# Changing a minibinder against a Thiocapsa marina PilT domain protein

The target is the PilT protein domain protein from Thiocapsa marina.

Target sequence: MKLAYVDACAWITMVEGLDRYQPKVRRALKGLALNNWVFCTSDAVRLEVLIGPLRRKQAPLATAYRAILETNSLLKTPKSIFADALSIAEAERLKAMDAVHIAIAHHYGCGRFVTTDPHFKSLSLLTPLWIDLANTNVSEGPIDEAVGADDAASRSGNPNSSDPG

Starting binder: SFERKINRMKKIISKIKDEGSDSDEELDKIFEKYEKKADEEDEDEDEEAVLFQLLFLDIFEYARKNLGSPEAFQFLFQLSN

Predicted structure:
Amino acid sequence: MKLAYVDACAWITMVEGLDRYQPKVRRALKGLALNNWVFCTSDAVRLEVLIGPLRRKQAPLATAYRAILETNSLLKTPKSIFADALSIAEAERLKAMDAVHIAIAHHYGCGRFVTTDPHFKSLSLLTPLWIDLANTNVSEGPIDEAVGADDAASRSGNPNSSDPG
Amino acid sequence: SFERKINRMKKIISKIKDEGSDSDEELDKIFEKYEKKADEEDEDEDEEAVLFQLLFLDIFEYARKNLGSPEAFQFLFQLSN
Repeated sequence: MKLAYVDACAWITMVEGLDRYQPKVRRALKGLALNNWVFCTSDAVRLEVLIGPLRRKQAPLATAYRAILETNSLLKTPKSIFADALSIAEAERLKAMDAVHIAIAHHYGCGRFVTTDPHFKSLSLLTPLWIDLANTNVSEGPIDEAVGADDAASRSGNPNSSDPG
Repeated sequence: SFERKINRMKKIISKIKDEGSDSDEELDKIFEKYEKKADEEDEDEDEEAVLFQLLFLDIFEYARKNLGSPEAFQFLFQLSN
């Protein structure tokens, strides 16, 4: 059975993301399913997807994430999780929670790690499936491009970097 | 089974639409697509799990697009129940 570990950011994008980004995640997940991959979650994903909605008291969102967690395969957290994550964080140069995700996925032999975060592109322990949200797939062009008369915003220089932050 | 999961989804969506007073051609096509695929497969458990994932993604997108976000979240809640 081919297991695909789906990172919290991918679920969050599918559920809460802008209408332009949601289809990118949905399409990537459909592609995996069509190639016989089964989606996996974990308590680490649970922690990351629920914290925001619960703090903001957004019960419908929290319910949606609980449903996703309950309808997909839940990988049990290994007893050795913190030791494993520490070794992986050092070897792969990952932040602590990212290393926990990778440690769980690696322990269960997940063949894909699905993420919208480009920091996972260089993983060596797992095969990342990076979902590139920046490509809007339409000719709307770069976001920093001004509409209409944008001659002053053509970036011919920064003569007035006068805004203190 | 896969057929039981489909029937549960149909029941949940019908409740969320509140009266099921009208047929929904797009929704019916989504369910028919996966019912047909399930009949064509030799229906081992791994293939059914994959078909359920595809159905889930299509139905969630349908619900969000056609019913709105609160109703789509309610669908997911009732599906997990």

Every structure here, and every gain, loss or tie in binding, is a computational estimate rather than a measurement.

## Round 1

Q: In the starting binder, our first reference, Leu57 touches target Met14, Leu29, Lys30 and Phe39. Leu76 meets target Ala64, Leu79 meets target Thr71, and Lys37 has no steady partner. Is predicted binding worse or better with K37E/L57M/L76P/L79F?

A: Worse. The binder shifts, Met57 trades target Lys30 and Phe39 for Arg26, and Phe79 finds no steady contact. Pro76 still touches target Ala64, but proline may distort its helix.

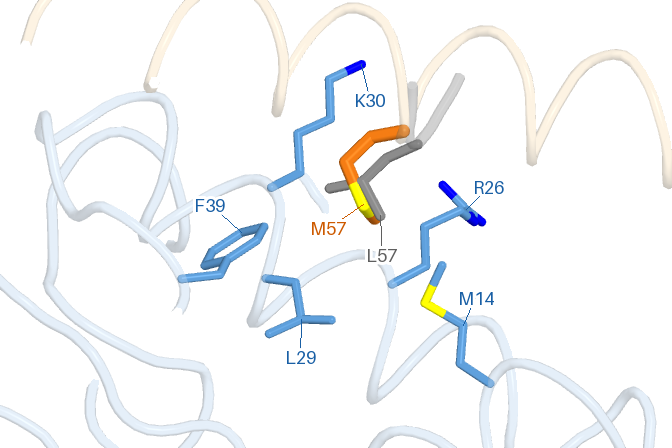
L57M near target Met14, Arg26, Leu29, Lys30 and Phe39, with the old side chain gray, the new one orange and target residues blue. Only one of the repeated predictions is pictured each time, with dashes for its possible hydrogen bonds; only those that persist from model to model count as bonds in the text.

## Round 2

Q: Binder Val50 rests against target Ala33 and Asn36. Is the design predicted to be a worse binder than the reference after V50I?

A: No, it binds about the same in the model, and the reference stays. Ile50 touches target Asn36, Trp37 and Val38, so this spot seems to accept either branched hydrophobic residue.

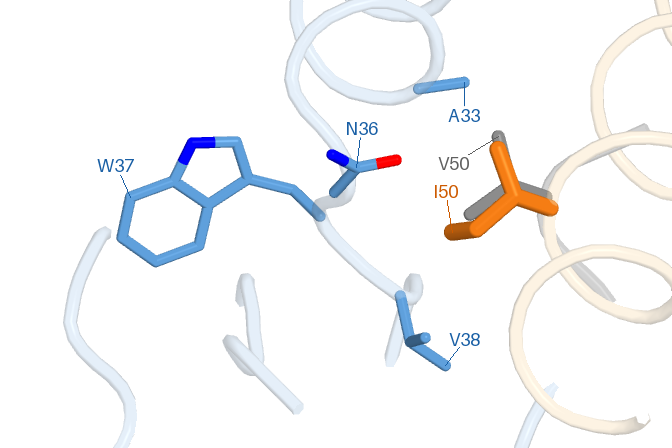
V50I beside target Ala33, Asn36, Trp37 and Val38.

## Round 3

Q: Binder Arg64 forms a salt bridge with target Asp19 and a hydrogen bond with Gln22. Phe77 touches target Thr63, while Glu26 and Leu51 lack steady partners. How does E26Q/L51A/R64F/F77V change predicted binding?

A: It boosts it, making this the new reference. Phe64 lies against target Asp19, Gln22 and Arg26, and Val77 meets target Pro60. Binder Phe52, Phe56 and Phe60 gain contacts, though Glu61 loses its salt bridge to target Arg26. Broader aromatic packing may outweigh the lost polar bonds, but no single change can take the credit.

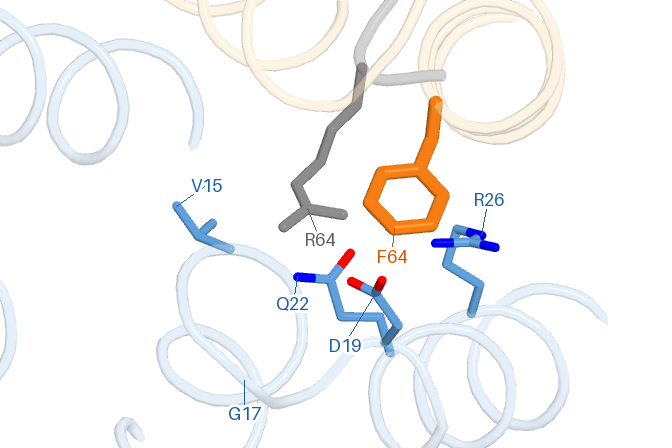
R64F with target Val15, Gly17, Asp19, Gln22 and Arg26.

## Round 4

Q: Binder Ser80 sits against target Thr63 and Ala67. What does S80G do to predicted affinity?

A: It raises it sharply, and the reference now carries S80G too. Gly80 only grazes those residues, but binder Phe56 reaches target Thr71, Phe60 reaches target Gln22, and the Glu61 salt bridge returns. Removing the side chain probably lets the binder settle more snugly.

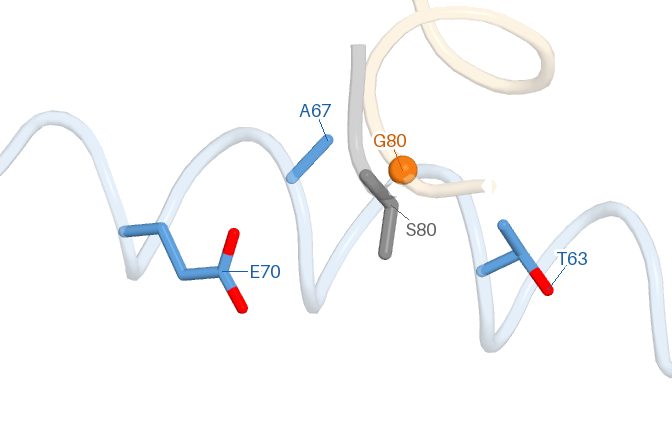
S80G near target Thr63, Ala67 and Glu70.

## Round 5

Q: Binder Phe56 contacts target Met14 and Thr71, and Leu57 covers target Leu29, Lys30 and Phe39. Asp58 pairs with target Lys30, and Leu76 touches target Ala64 and Ile68. Is predicted binding gained or reduced with F56G/L57Q/D58H/L76I?

A: Greatly reduced. The model cannot place this binder reliably, so its contacts are unknown. Removing two central hydrophobic side chains and a negative charge together is a plausible cause.

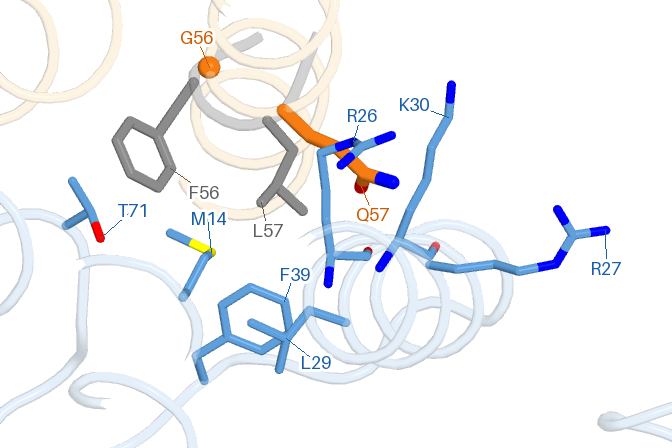
L57Q and F56G laid onto the earlier pose, near target Met14, Leu29, Lys30, Phe39 and Thr71.

## Round 6

Q: Binder Phe73 nestles among target Val15, Pro60, Leu61 and Ala64, and Glu61 pairs with target Arg26. Phe56 touches target Met14 and Thr71, and Leu76 target Ala64 and Ile68. Is the binder predicted to bind better with F56M/E61P/F73L/L76K?

A: No, about the same, so the reference holds. Leu73 and Lys76 have no steady partners and the salt bridge is gone. However, the binder shifts: Met56 meets target Trp11, Ile68 and Thr71, Arg8 pairs with target Glu70, and Met9 and Ile12 reach target Ala67. These new contacts may offset the losses.

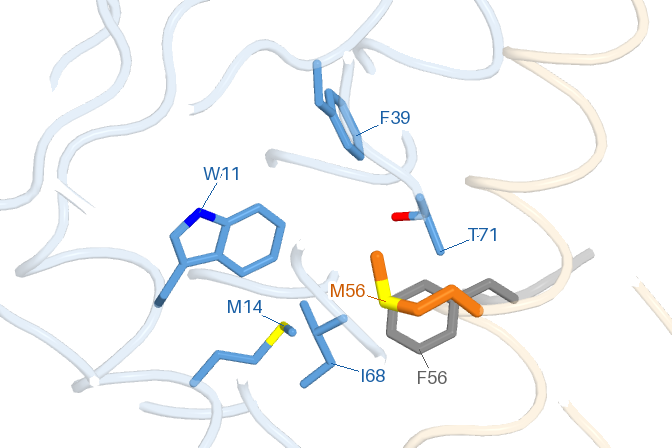
F56M among target Trp11, Met14, Phe39, Ile68 and Thr71.

## Round 7

Q: Binder Asp46 touches target Met1, and Phe64 lies on target Asp19 and Gln22. Phe73 occupies the target patch around Pro60, and Gly80 skims target Ala67. Is predicted binding worse or better with D46E/F64Y/F73L/G80T?

A: Much worse. Glu46 still meets target Met1 and Tyr64 hydrogen-bonds to the backbone of target Val15, but Leu73 keeps only target Leu61 and Ala64. Thr80 presses on target Ala67, perhaps undoing the benefit of glycine.

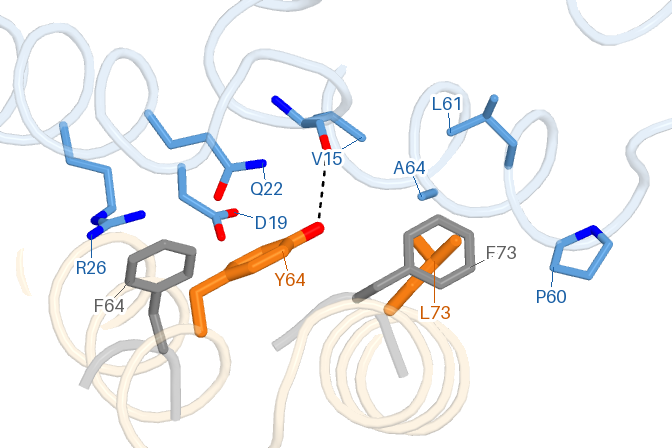
F73L and F64Y near target Val15, Asp19, Gln22, Pro60, Leu61 and Ala64.

## Round 8

Q: Binder Phe73 spans target Val15, Pro60, Leu61 and Ala64. Is the design predicted to be a worse binder than the reference after F73L alone?

A: Yes, far worse. The binder shifts, Leu73 touches just target Pro60 and Thr63, and Phe56 loses target Met14. Leucine seems too small to anchor this arrangement. Round 6 tolerates it, perhaps because that variant finds support elsewhere.

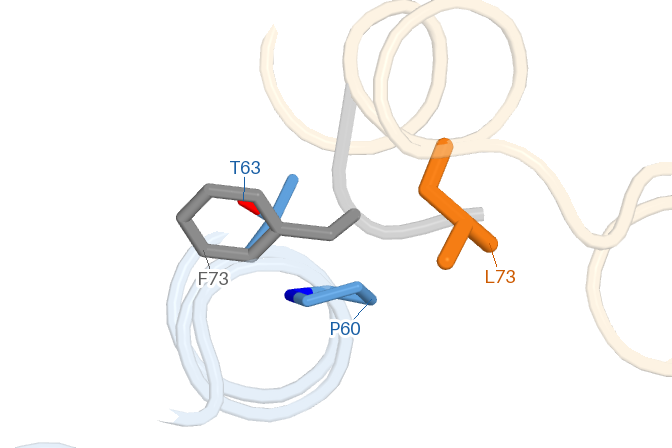
F73L by target Pro60 and Thr63, with the old binder laid onto the new pose.

## Round 9

Q: The reference has Asp46 on target Met1, Phe64 on target Asp19 and Gln22, Phe73 in its hydrophobic patch, and Gly80 near target Ala67. How does D46V/F64L/F73N/G80F change predicted binding?

A: It erodes it severely. In a shifted pose, Val46 and Leu64 hardly reach the target, Asn73 keeps only target Pro60, and Phe80 meets target Ala67 and Thr71. Polar asparagine likely suits the patch poorly, and a ring at 80 may push the binder aside.

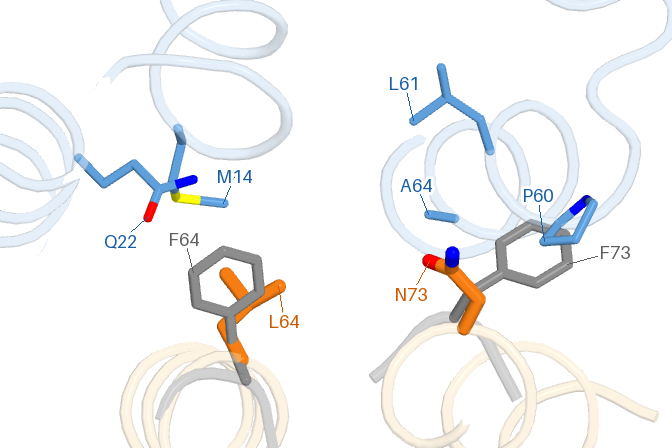
F73N and F64L near target Met14, Gln22, Pro60, Leu61 and Ala64, with the old binder laid onto the new pose.

## Round 10

Q: Binder Phe52 and Phe56 share target Thr71, with Phe56 also on Met14. Glu61 pairs with target Arg26, and Leu79 touches target Ala67. What does F52V/F56N/E61A/L79A do to predicted affinity?

A: It lowers it substantially. Val52, Asn56 and Ala79 make no steady contacts, and Ala61 touches target Arg26 without a salt bridge. The binder shifts, bringing its Lys33 near the similarly charged target Lys30. Lost hydrophobic coverage probably contributes.

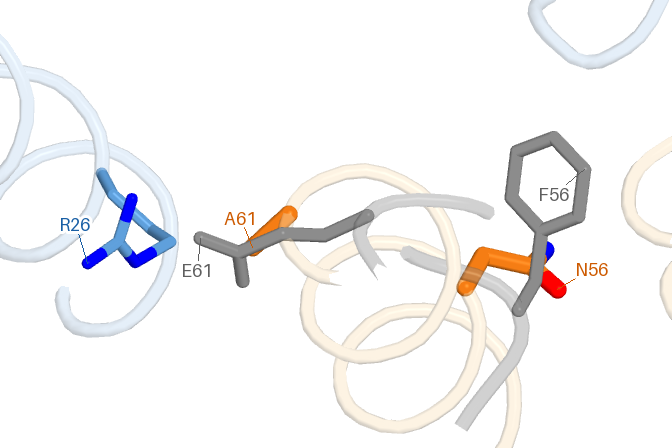
E61A and F56N with target Arg26, the old binder laid onto the new pose.

## Round 11

Q: Binder Ala72 has no steady contact with the target. Is predicted binding gained or reduced with A72F?

A: Heavily reduced. Phe72 finds no partner either, while binder Phe73, Leu76 and Leu79 each lose a contact. The effect looks indirect: the ring may disturb how their helix sits.

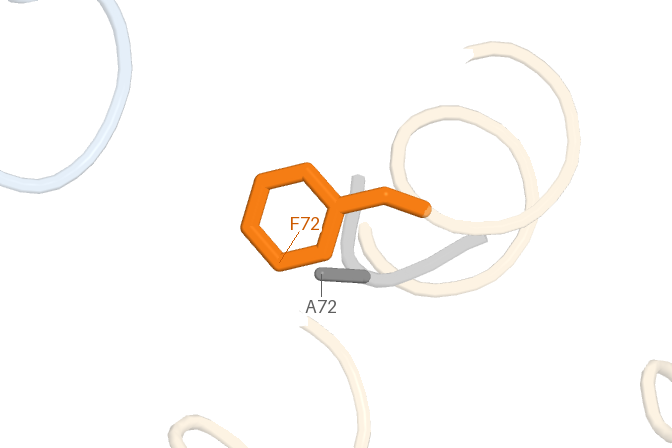
A72F, with no target residue close enough to draw.

## Round 12

Q: Binder Leu54 covers target Ala33 and Leu34. Phe56, Phe64 and Phe73 hold target patches around Met14, Gln22 and Pro60, respectively. Is the binder predicted to bind better with L54Q/F56R/F64L/F73L?

A: No, much worse. Gln54 hydrogen-bonds to the backbone of target Ala33, and Arg56 to target Thr71 and Asn72. Yet Leu64 makes only glancing contact, and Leu73 retains only target Ala64. The new bonds apparently cannot make up for three missing rings.

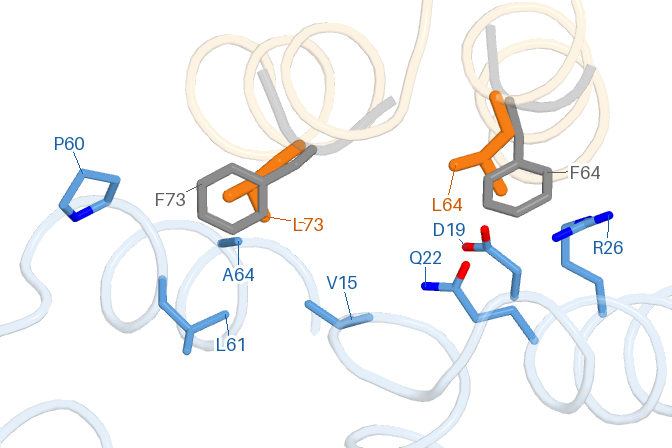
F73L and F64L near target Val15, Asp19, Gln22, Pro60, Leu61 and Ala64.

## Round 13

Q: Binder Leu54 and Leu57 cover target Leu29, Lys30, Ala33, Leu34 and Phe39. Asp58 pairs with target Lys30, and Phe60 touches target Met14 and Gln22. Is predicted binding worse or better with L54R/L57I/D58N/F60M?

A: Worse. Arg54 hydrogen-bonds to target Asn36, but Ile57 loses target Leu29, neutral Asn58 gives up the salt bridge, and Met60 merely brushes target Met14. Several small losses probably add up.

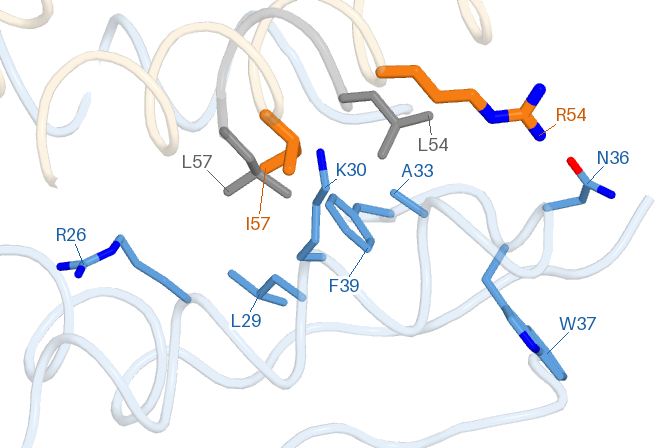
L57I and L54R near target Leu29, Lys30, Ala33, Asn36 and Phe39.

## Round 14

Q: Binder Gln53 hydrogen-bonds to the backbone of target Trp37 and Phe39. Leu54 and Leu57 cover the target around Ala33 and Leu29, and Phe64 lies on target Asp19 and Gln22. Is the design predicted to be a worse binder than the reference after Q53Y/L54I/L57E/F64Y?

A: Yes, by a wide margin, and no dependable placement emerges. Tyrosine cannot copy glutamine's amide bonds, and glutamate would face a largely hydrophobic patch, so either could contribute.

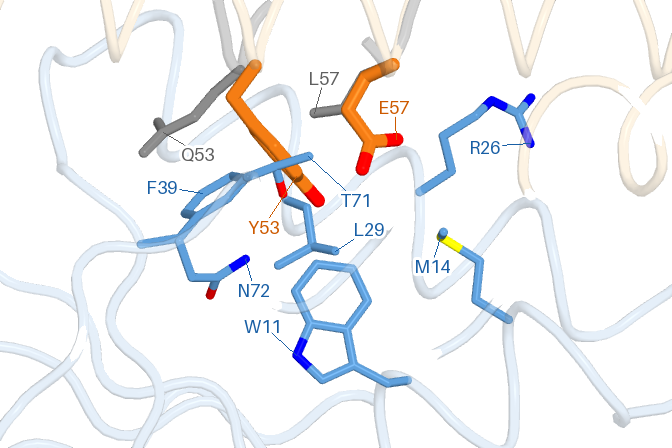
Q53Y and L57E laid onto the earlier pose, near target Trp11, Met14, Leu29, Phe39 and Thr71.

## Round 15

Q: Binder Asp46 rests against target Met1. How does D46T change predicted binding?

A: It erodes it markedly. Thr46 only skims target Met1, Asn36 and Val38, and binder Phe60 loses target Gln22. These modest differences do not explain so large a drop.

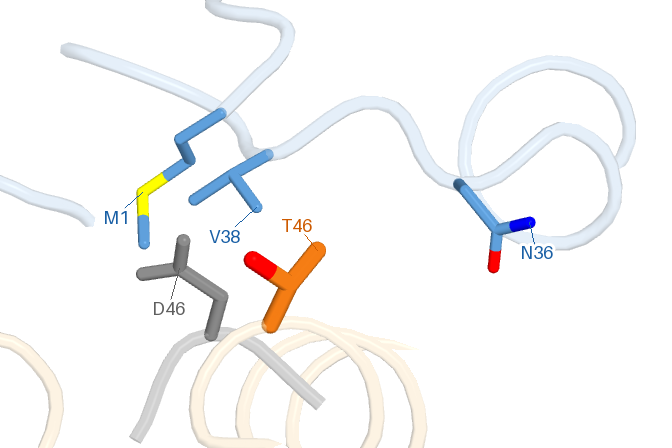
D46T beside target Met1, Asn36 and Val38.

## Round 16

Q: Besides its backbone hydrogen bonds, binder Gln53 leans on target Val38 and Phe39. What does Q53L do to predicted affinity?

A: It lowers it. Leu53 touches target Ala33 and Phe39, but its side chain cannot hydrogen-bond, and binder Leu57 loses target Phe39. This spot appears to need a polar partner for the target's backbone.

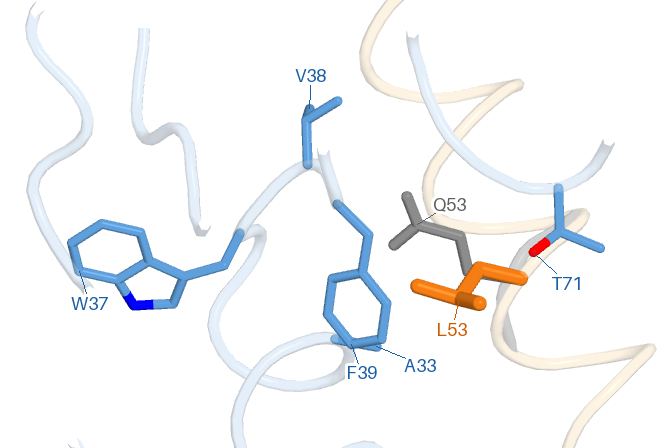
Q53L among target Ala33, Trp37, Val38, Phe39 and Thr71.

## The final design

The best design is the round 4 reference, carrying E26Q/L51A/R64F/F77V/S80G. It has a confidently modelled interface and is predicted to bind far better than the start.

Final binder: SFERKINRMKKIISKIKDEGSDSDEQLDKIFEKYEKKADEEDEDEDEEAVAFQLLFLDIFEYAFKNLGSPEAFQFLVQLGN

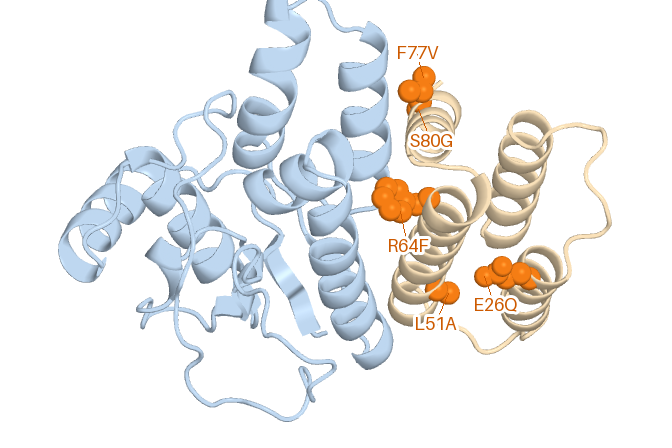
The final complex, with the target pale blue, the binder pale orange and side chains that differ from the start as orange spheres.

## What this target wants

The predictions favor broad hydrophobic coverage from the binder's third and fourth helices. Single changes give the clearest guidance: phenylalanine at 73 against target Val15, Pro60, Leu61 and Ala64, glutamine at 53 bonding to the backbone of target Trp37 and Phe39, and glycine at 80 near target Ala67. They also favor Asp46 and a small residue at 72, for less obvious reasons. Position 50 takes valine or isoleucine.

Combined changes give weaker support for keeping binder phenylalanines at 52, 56, 60 and 64, leucines at 54, 57, 76 and 79, and the acidic Asp58 and Glu61 opposite target Lys30 and Arg26.

The predictions argue against adding bulk at 72 or 80, shrinking Phe73 on its own, removing the amide at 53, or trading the central hydrophobic residues for polar ones, even where new hydrogen bonds form.